Designing a nanobody against an ATP synthase delta/epsilon domain

The target was a Parcubacteria group protein containing the N-terminal domain of the ATP synthase F1 delta/epsilon subunit. Its site combined several strands with a histidine-rich loop.

Target sequence: MLCKILSPKGIEFEGEAKSFNVKTRVGEITILDHHHPLMTILERGSGIIETASGEHREIPIQSGFLEVSPANKLTVLVQ

Starting nanobody: QVQLVESGGGVVQPGRSLRLSCAASGFVSSIYIMGWYRQAPGKQRELVARIYSRTGYINYADSVKGRFTISRDNSKNTMYLQMNSLKPEDTAVYYCAAEVPTDGGIAKVYWGQGTQVTVSS

Backbone model:
Amino acid sequence: MLCKILSPKGIEFEGEAKSFNVKTRVGEITILDHHHPLMTILERGSGIIETASGEHREIPIQSGFLEVSPANKLTVLVQ
Amino acid sequence: QVQLVESGGGVVQPGRSLRLSCAASGFVSSIYIMGWYRQAPGKQRELVARIYSRTGYINYADSVKGRFTISRDNSKNTMYLQMNSLKPEDTAVYYCAAEVPTDGGIAKVYWGQGTQVTVSS
């Protein structure tokens, strides 16, 4: 899935992701490729991106928002 | 379907070690992430450690880094948590979790029944 993670400072990550693990209001979830459309509020914790190349990136999150679009795009707004 | 059974919990003195085991059965080849969580009385369940099946990447909670080690034996479909230098604050029920991909793109999480770890002087 194409992933873009934005903060007030700019783009924290942009690229192809295999998974995104993050804490939400309803608990910890792992978003995978070909996810159905979803919008949710993020809780304080770490977001972990697994890239297509097998690299893992940890993004600290105080609060945020996430959207999975019908076009298999993941957009994440973090603070 | 995935079934998880924890074992190895007990009562130990501070500074001692325990090793927890989590045996996985069922559709184990589809497990994407395995992990250990814990819940102390009156507290929310919290992450202890997790390991990604594809890459072997490991993520630890800050409170256990350097003391706990997660590992897997794929030939036995078993995950372990080696807990060294145990503290009273580590007292909790420890749960094994396995994350499995679904058609909807969110991983389904399977939980074990838990094993009690008590660290007391």

Every structure and outcome here was computed, and none was measured in a lab. Each variant was made from the incumbent, the best design so far. Positions are numbered sequentially along each chain, without an antibody numbering scheme.

The first variant changed the nanobody's I to Q at position 33 and Y to H at position 57. I33, in CDR1, had grazed target T30, while Y57, in CDR2, lay against target H56. It ranked far worse, with no reliable pose to reveal which mutation mattered.

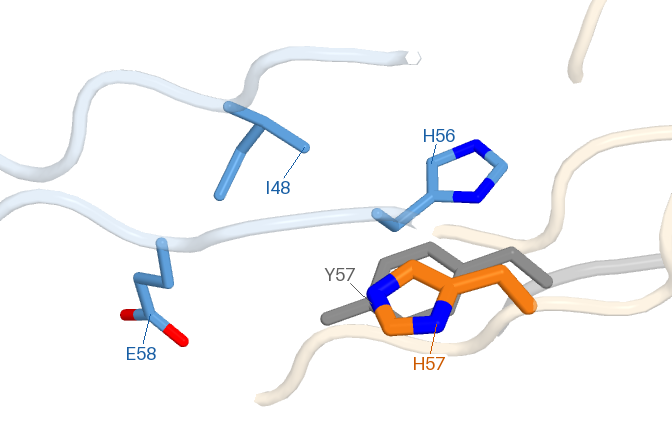
Y to H at position 57 is shown near target I48, H56 and E58, with the old side chain gray, the new one orange and target residues blue. Here and below, any dashes link polar atoms that lie close in one sampled model; a bond that most other predictions lack is treated as absent in the text.

Next came I to L at position 106, a CDR3 residue resting on target H35. The ranking hardly moved. Leucine kept that contact, suggesting that either hydrophobic shape fitted.

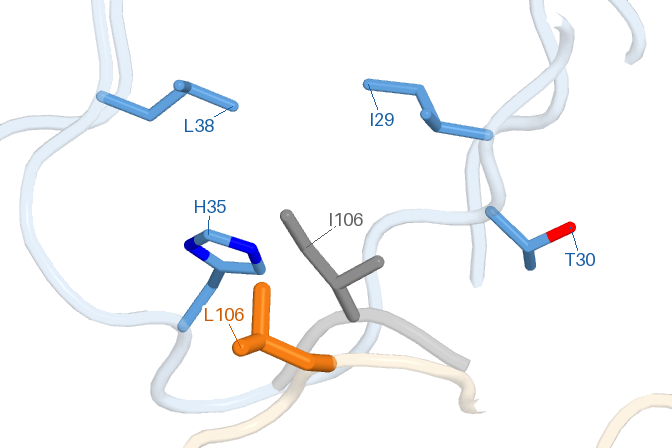
I to L at position 106, with target I29, T30, H35 and L38.

I to S at position 33 and Y to T at position 57 revisited the residues beside target T30 and H56. The predicted effect was strongly negative, and the nanobody could not be placed with confidence. Losing the tyrosine was a plausible cause, but position 33 had changed too.

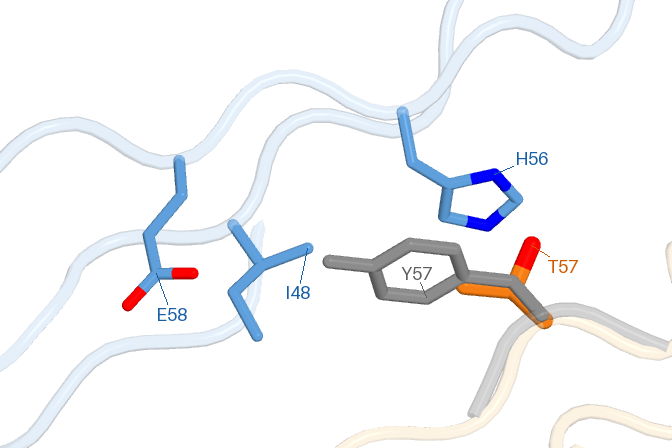
Y to T at position 57, overlaid on the earlier pose beside target I48, H56 and E58.

A CDR3 variant paired E to Q at position 99 with I to M at position 106. E99 had hydrogen-bonded to target T30 while sitting near another negative charge, target E28, and I106 had touched target H35. This ranked far better and became the incumbent. Q99 hydrogen-bonded to target E28 and T30, and M106 reached target I29 as well as H35. Elsewhere, Y52 met target I48 and N59 hydrogen-bonded to target E58. Trading charge repulsion for a hydrogen bond probably helped, though neither mutation was tested alone.

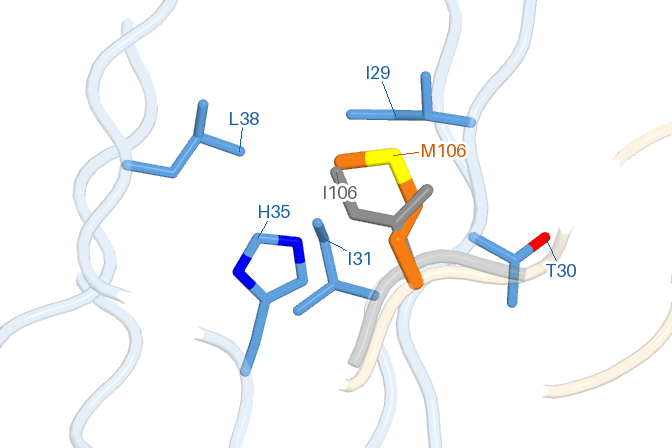
I to M at position 106, with target I29, T30, I31, H35 and L38.

S to N at position 30 altered a CDR1 residue with no lasting target contact. Predicted binding stayed about level. Asparagine found no steady partner either, although Y57 gained a hydrogen bond to target E58.

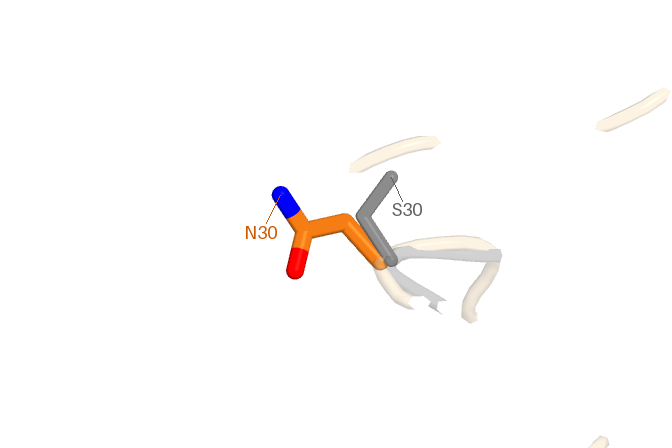
S to N at position 30, with no target residue near enough to draw.

Y to R at position 52 and Y to R at position 57 replaced CDR2 rings that both lay against target I48 and H56. By the model, this variant was much less likely to bind. No dependable pose emerged; flexible, charged side chains may have been poor substitutes for flat rings.

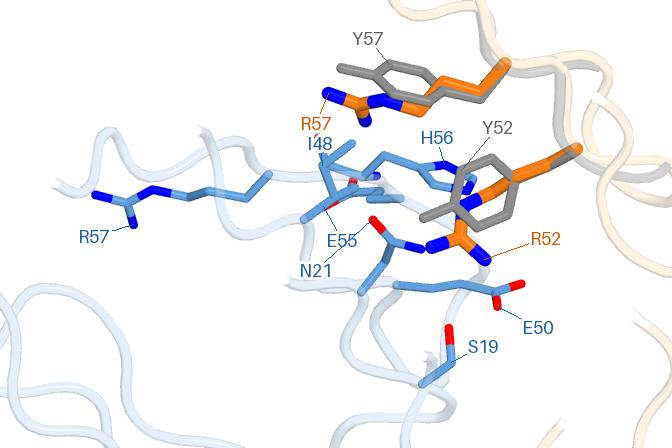
Y to R at positions 52 and 57, overlaid on the earlier pose near target I48, E50 and H56.

Y to G at position 32 removed a CDR1 ring that touched target S19 and L32 and hydrogen-bonded to target E50. It ranked worse. Glycine made no steady contact, and G104 lost its backbone hydrogen bond to target H36, although T55 now touched target G54. Tyrosine's mix of packing and polar bonding had apparently been useful.

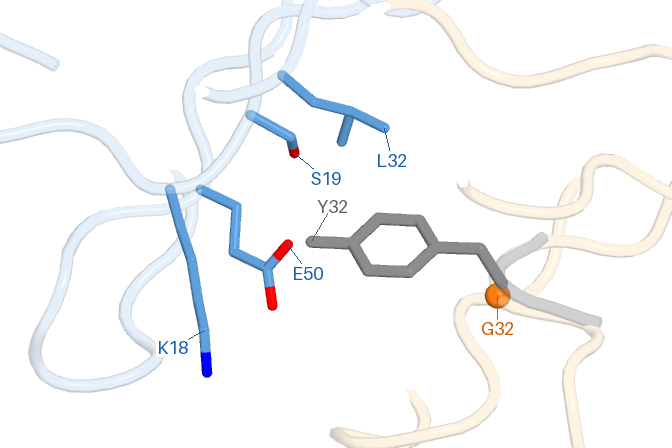
Y to G at position 32, with target K18, S19, L32 and E50.

The nanobody's R50, in CDR2, formed a salt bridge with target E28 and leaned on target I48. Changing R to G at position 50 was predicted to diminish binding. Both contacts vanished, which likely explained the drop, and the hydrogen bond to target E58 passed from N59 to Y57.

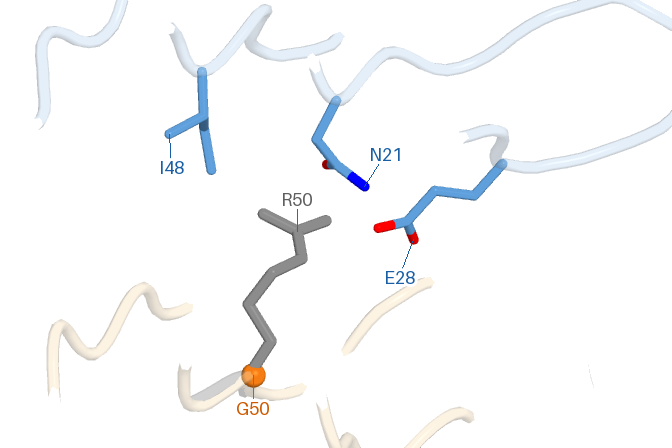
R to G at position 50, with target N21, E28 and I48.

Y to N at position 57 came with G to N at position 105, in CDR3. The tyrosine had covered target I48 and H56, and the glycine had shared a backbone hydrogen bond with target L32. The pair was expected to hurt badly. N105 kept that bond and added contacts with target H34 and H35, but N57 missed target I48, and N59 lost its bond to target E58. Lost ring packing may have outweighed the gains.

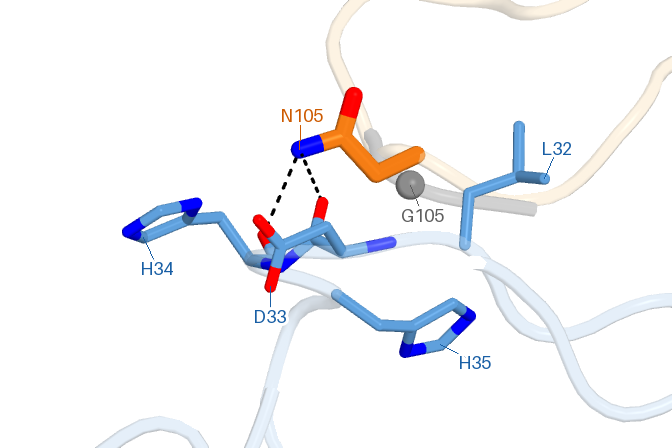
G to N at position 105, with target L32, D33, H34 and H35.

Y to R at position 52 was then tried alone, replacing a ring against target I48 and H56. It ranked far worse. Arginine hydrogen-bonded to target S19 and H56 and formed a salt bridge with target E50, but gave up target I48. The nanobody's T55 and N59 also lost hydrogen bonds. New polar contacts apparently could not replace the ring's fit.

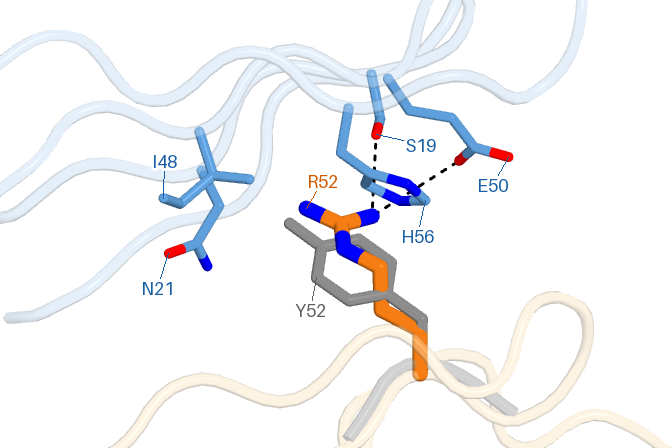
Y to R at position 52, with target S19, N21, I48, E50 and H56.

Another variant combined R to Y at position 50 with A to I at position 107. R50 had engaged target E28 and I48, while A107, in CDR3, bonded backbone to backbone with target T30. Predicted binding fell sharply, and the pose was uncertain. Either the lost positive charge or the added bulk could have been responsible.

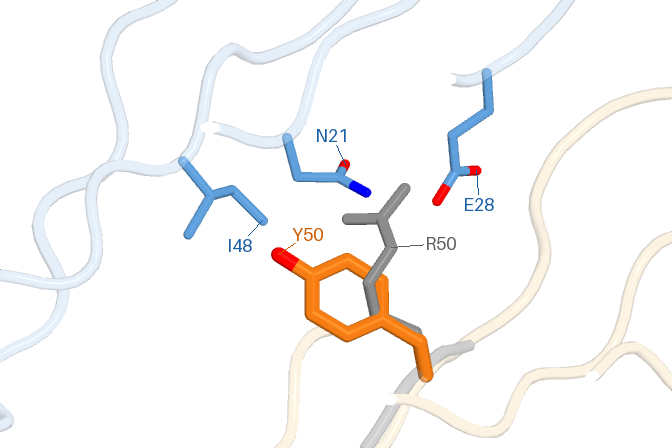
R to Y at position 50, overlaid on the earlier pose beside target N21, E28 and I48.

In CDR2, R to P at position 54 accompanied Y to F at position 57. R54 had formed a salt bridge with target E50 near the like-charged target K18, and Y57 had rested on target I48 and H56. The net predicted effect was about neutral. Proline made no steady contact, phenylalanine kept the ring's packing, Y32 touched more of the target, and G104 lost its backbone bond. This suggested that position 57 needed its ring more than its hydroxyl.

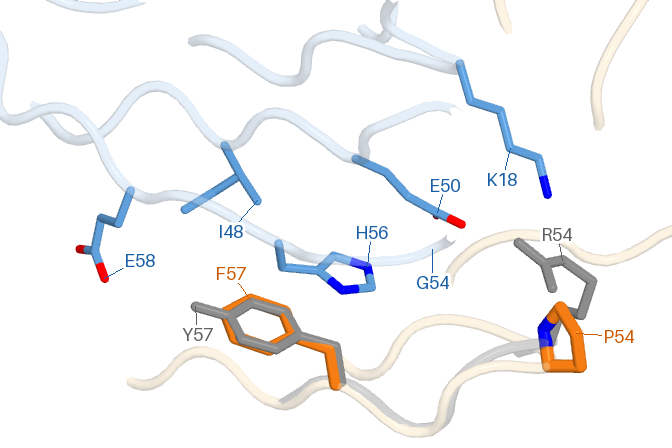
Y to F at position 57 and R to P at position 54, near target K18, I48, E50 and H56.

G to R at position 104 changed a CDR3 residue whose backbone bonded to that of target H36. It ranked about even with the incumbent. Arginine lay against that histidine instead, perhaps an equal trade.

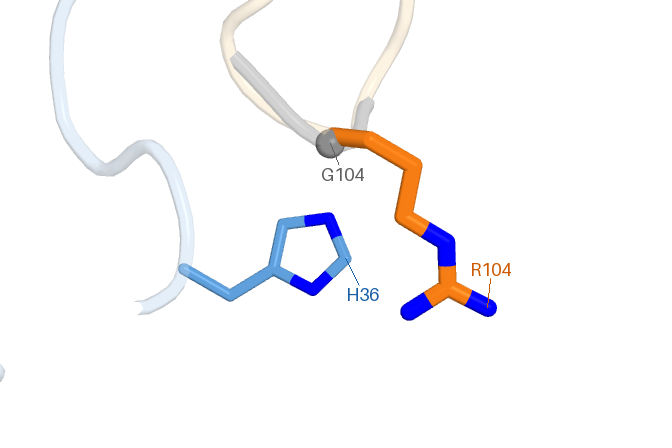
G to R at position 104, with target H36.

R to K at position 50 was paired with S to I at position 53, also in CDR2. R50 had contacted target E28 and I48, whereas S53 had no regular partner. The variant was predicted to boost binding and became the incumbent. K50 kept the salt bridge, packed against target E28 and hydrogen-bonded to target N21. I53 made no steady contact, and G104 lost its backbone bond. Lysine may have fitted this polar spot better, but an indirect effect of I53 remained possible.

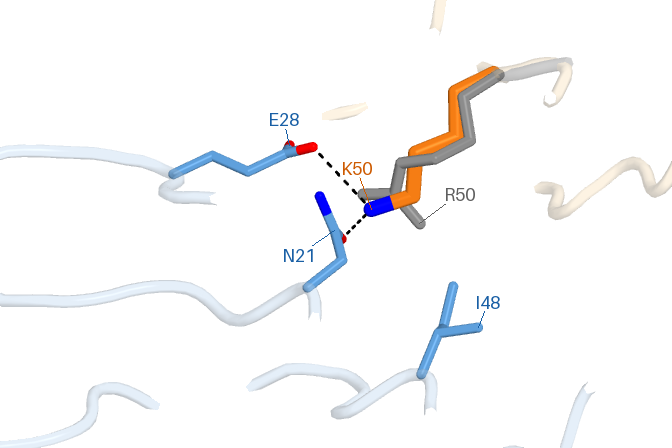
R to K at position 50, with target N21, E28 and I48.

P to R at position 101 replaced a CDR3 residue lying on target L32. The prediction changed little. Arginine preserved the contact, possibly through its hydrocarbon stem, and M106 also touched target I31.

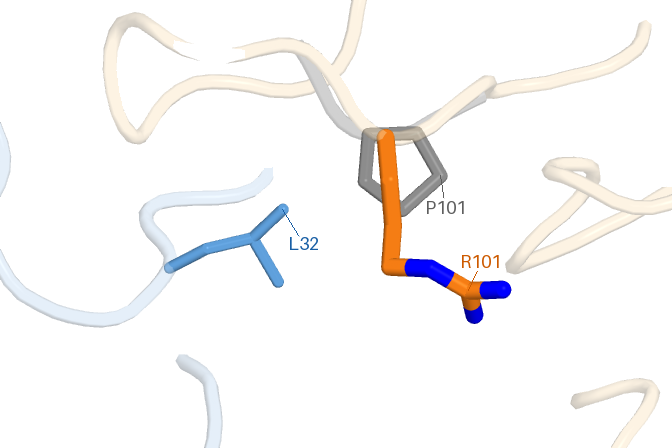
P to R at position 101, with target L32.

V to I at position 109 enlarged a CDR3 residue that only brushed target E28. It was expected neither to help nor to hurt. Isoleucine's contact was just as faint, consistent with a peripheral position.

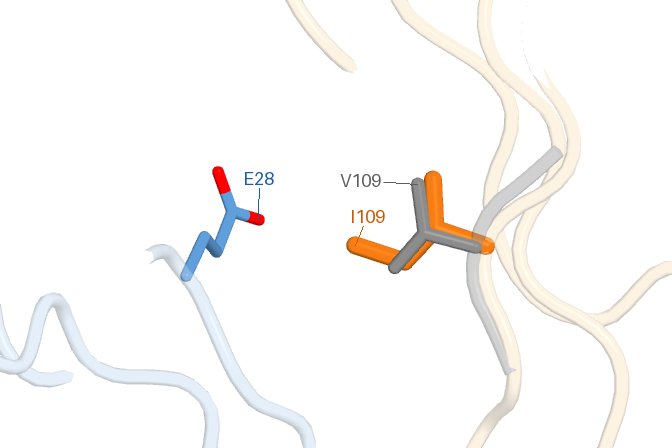
V to I at position 109, with target E28.

G to S at position 104 came with M to I at position 106. G104 now only skimmed target H34, H35 and H36, while M106 touched target I29 and H35. The ranking was essentially unchanged. Serine restored the backbone bond to target H36, isoleucine kept only target H35, and Y57 met target E58. This hinted that Q99 had mattered more than M106 earlier, though serine could have masked a loss.

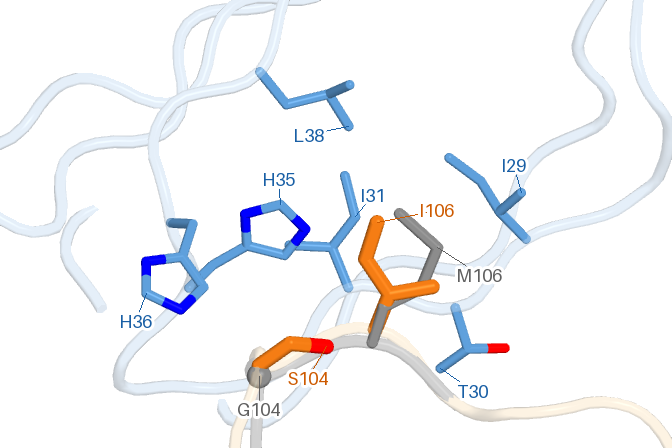
M to I at position 106 and G to S at position 104, near target I29, H35 and H36.

T to V at position 102 swapped a hydroxyl for a methyl on a CDR3 residue without a stable target contact. The predicted effect was positive, making this the incumbent. Valine had no steady partner either. G104 regained its backbone bond to target H36, while M106 left target I29 and A107 lost its bond to target T30. These contacts did not clearly explain the gain.

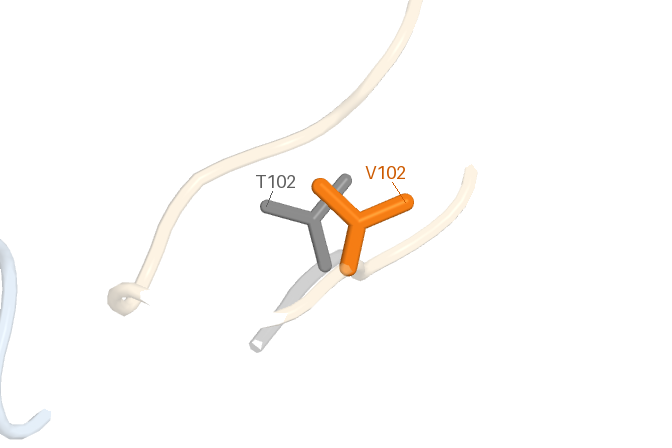
T to V at position 102, with no target residue near enough to draw.

That variant was the best overall, carrying K50, I53, Q99, V102 and M106. It ranked far better than the starting nanobody and had a confidently predicted interface.

Final nanobody: QVQLVESGGGVVQPGRSLRLSCAASGFVSSIYIMGWYRQAPGKQRELVAKIYIRTGYINYADSVKGRFTISRDNSKNTMYLQMNSLKPEDTAVYYCAAQVPVDGGMAKVYWGQGTQVTVSS

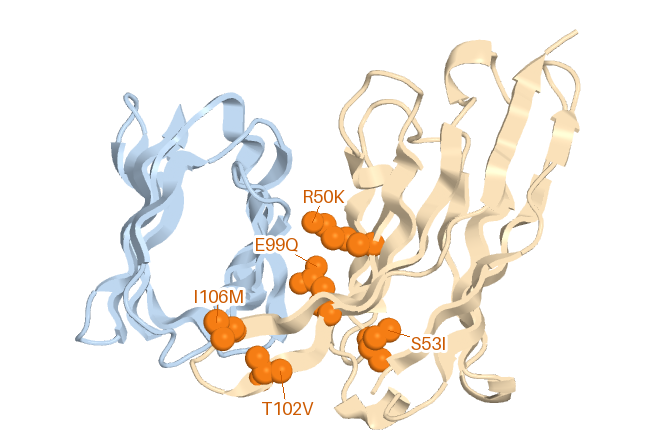
The final complex, with the target pale blue, the nanobody pale orange and side chains that differ from the start as orange spheres.

For this target, the predictions favored aromatic rings at nanobody positions 52 and 57 against target I48 and H56, and tyrosine at 32 against target S19, L32 and E50. Around target E28, which the framework's Y37 also contacted, they favored a positive side chain at 50 and a neutral amide at 99. CDR3 met the histidine-rich loop through backbone hydrogen bonds at 104 and 105 and a hydrophobic side chain at 106, with valine preferred over threonine at 102. The predictions argued against stripping positions 32 or 50 to glycine, exchanging the CDR2 rings for charged or small polar residues, and, more tentatively, placing an acid beside target E28.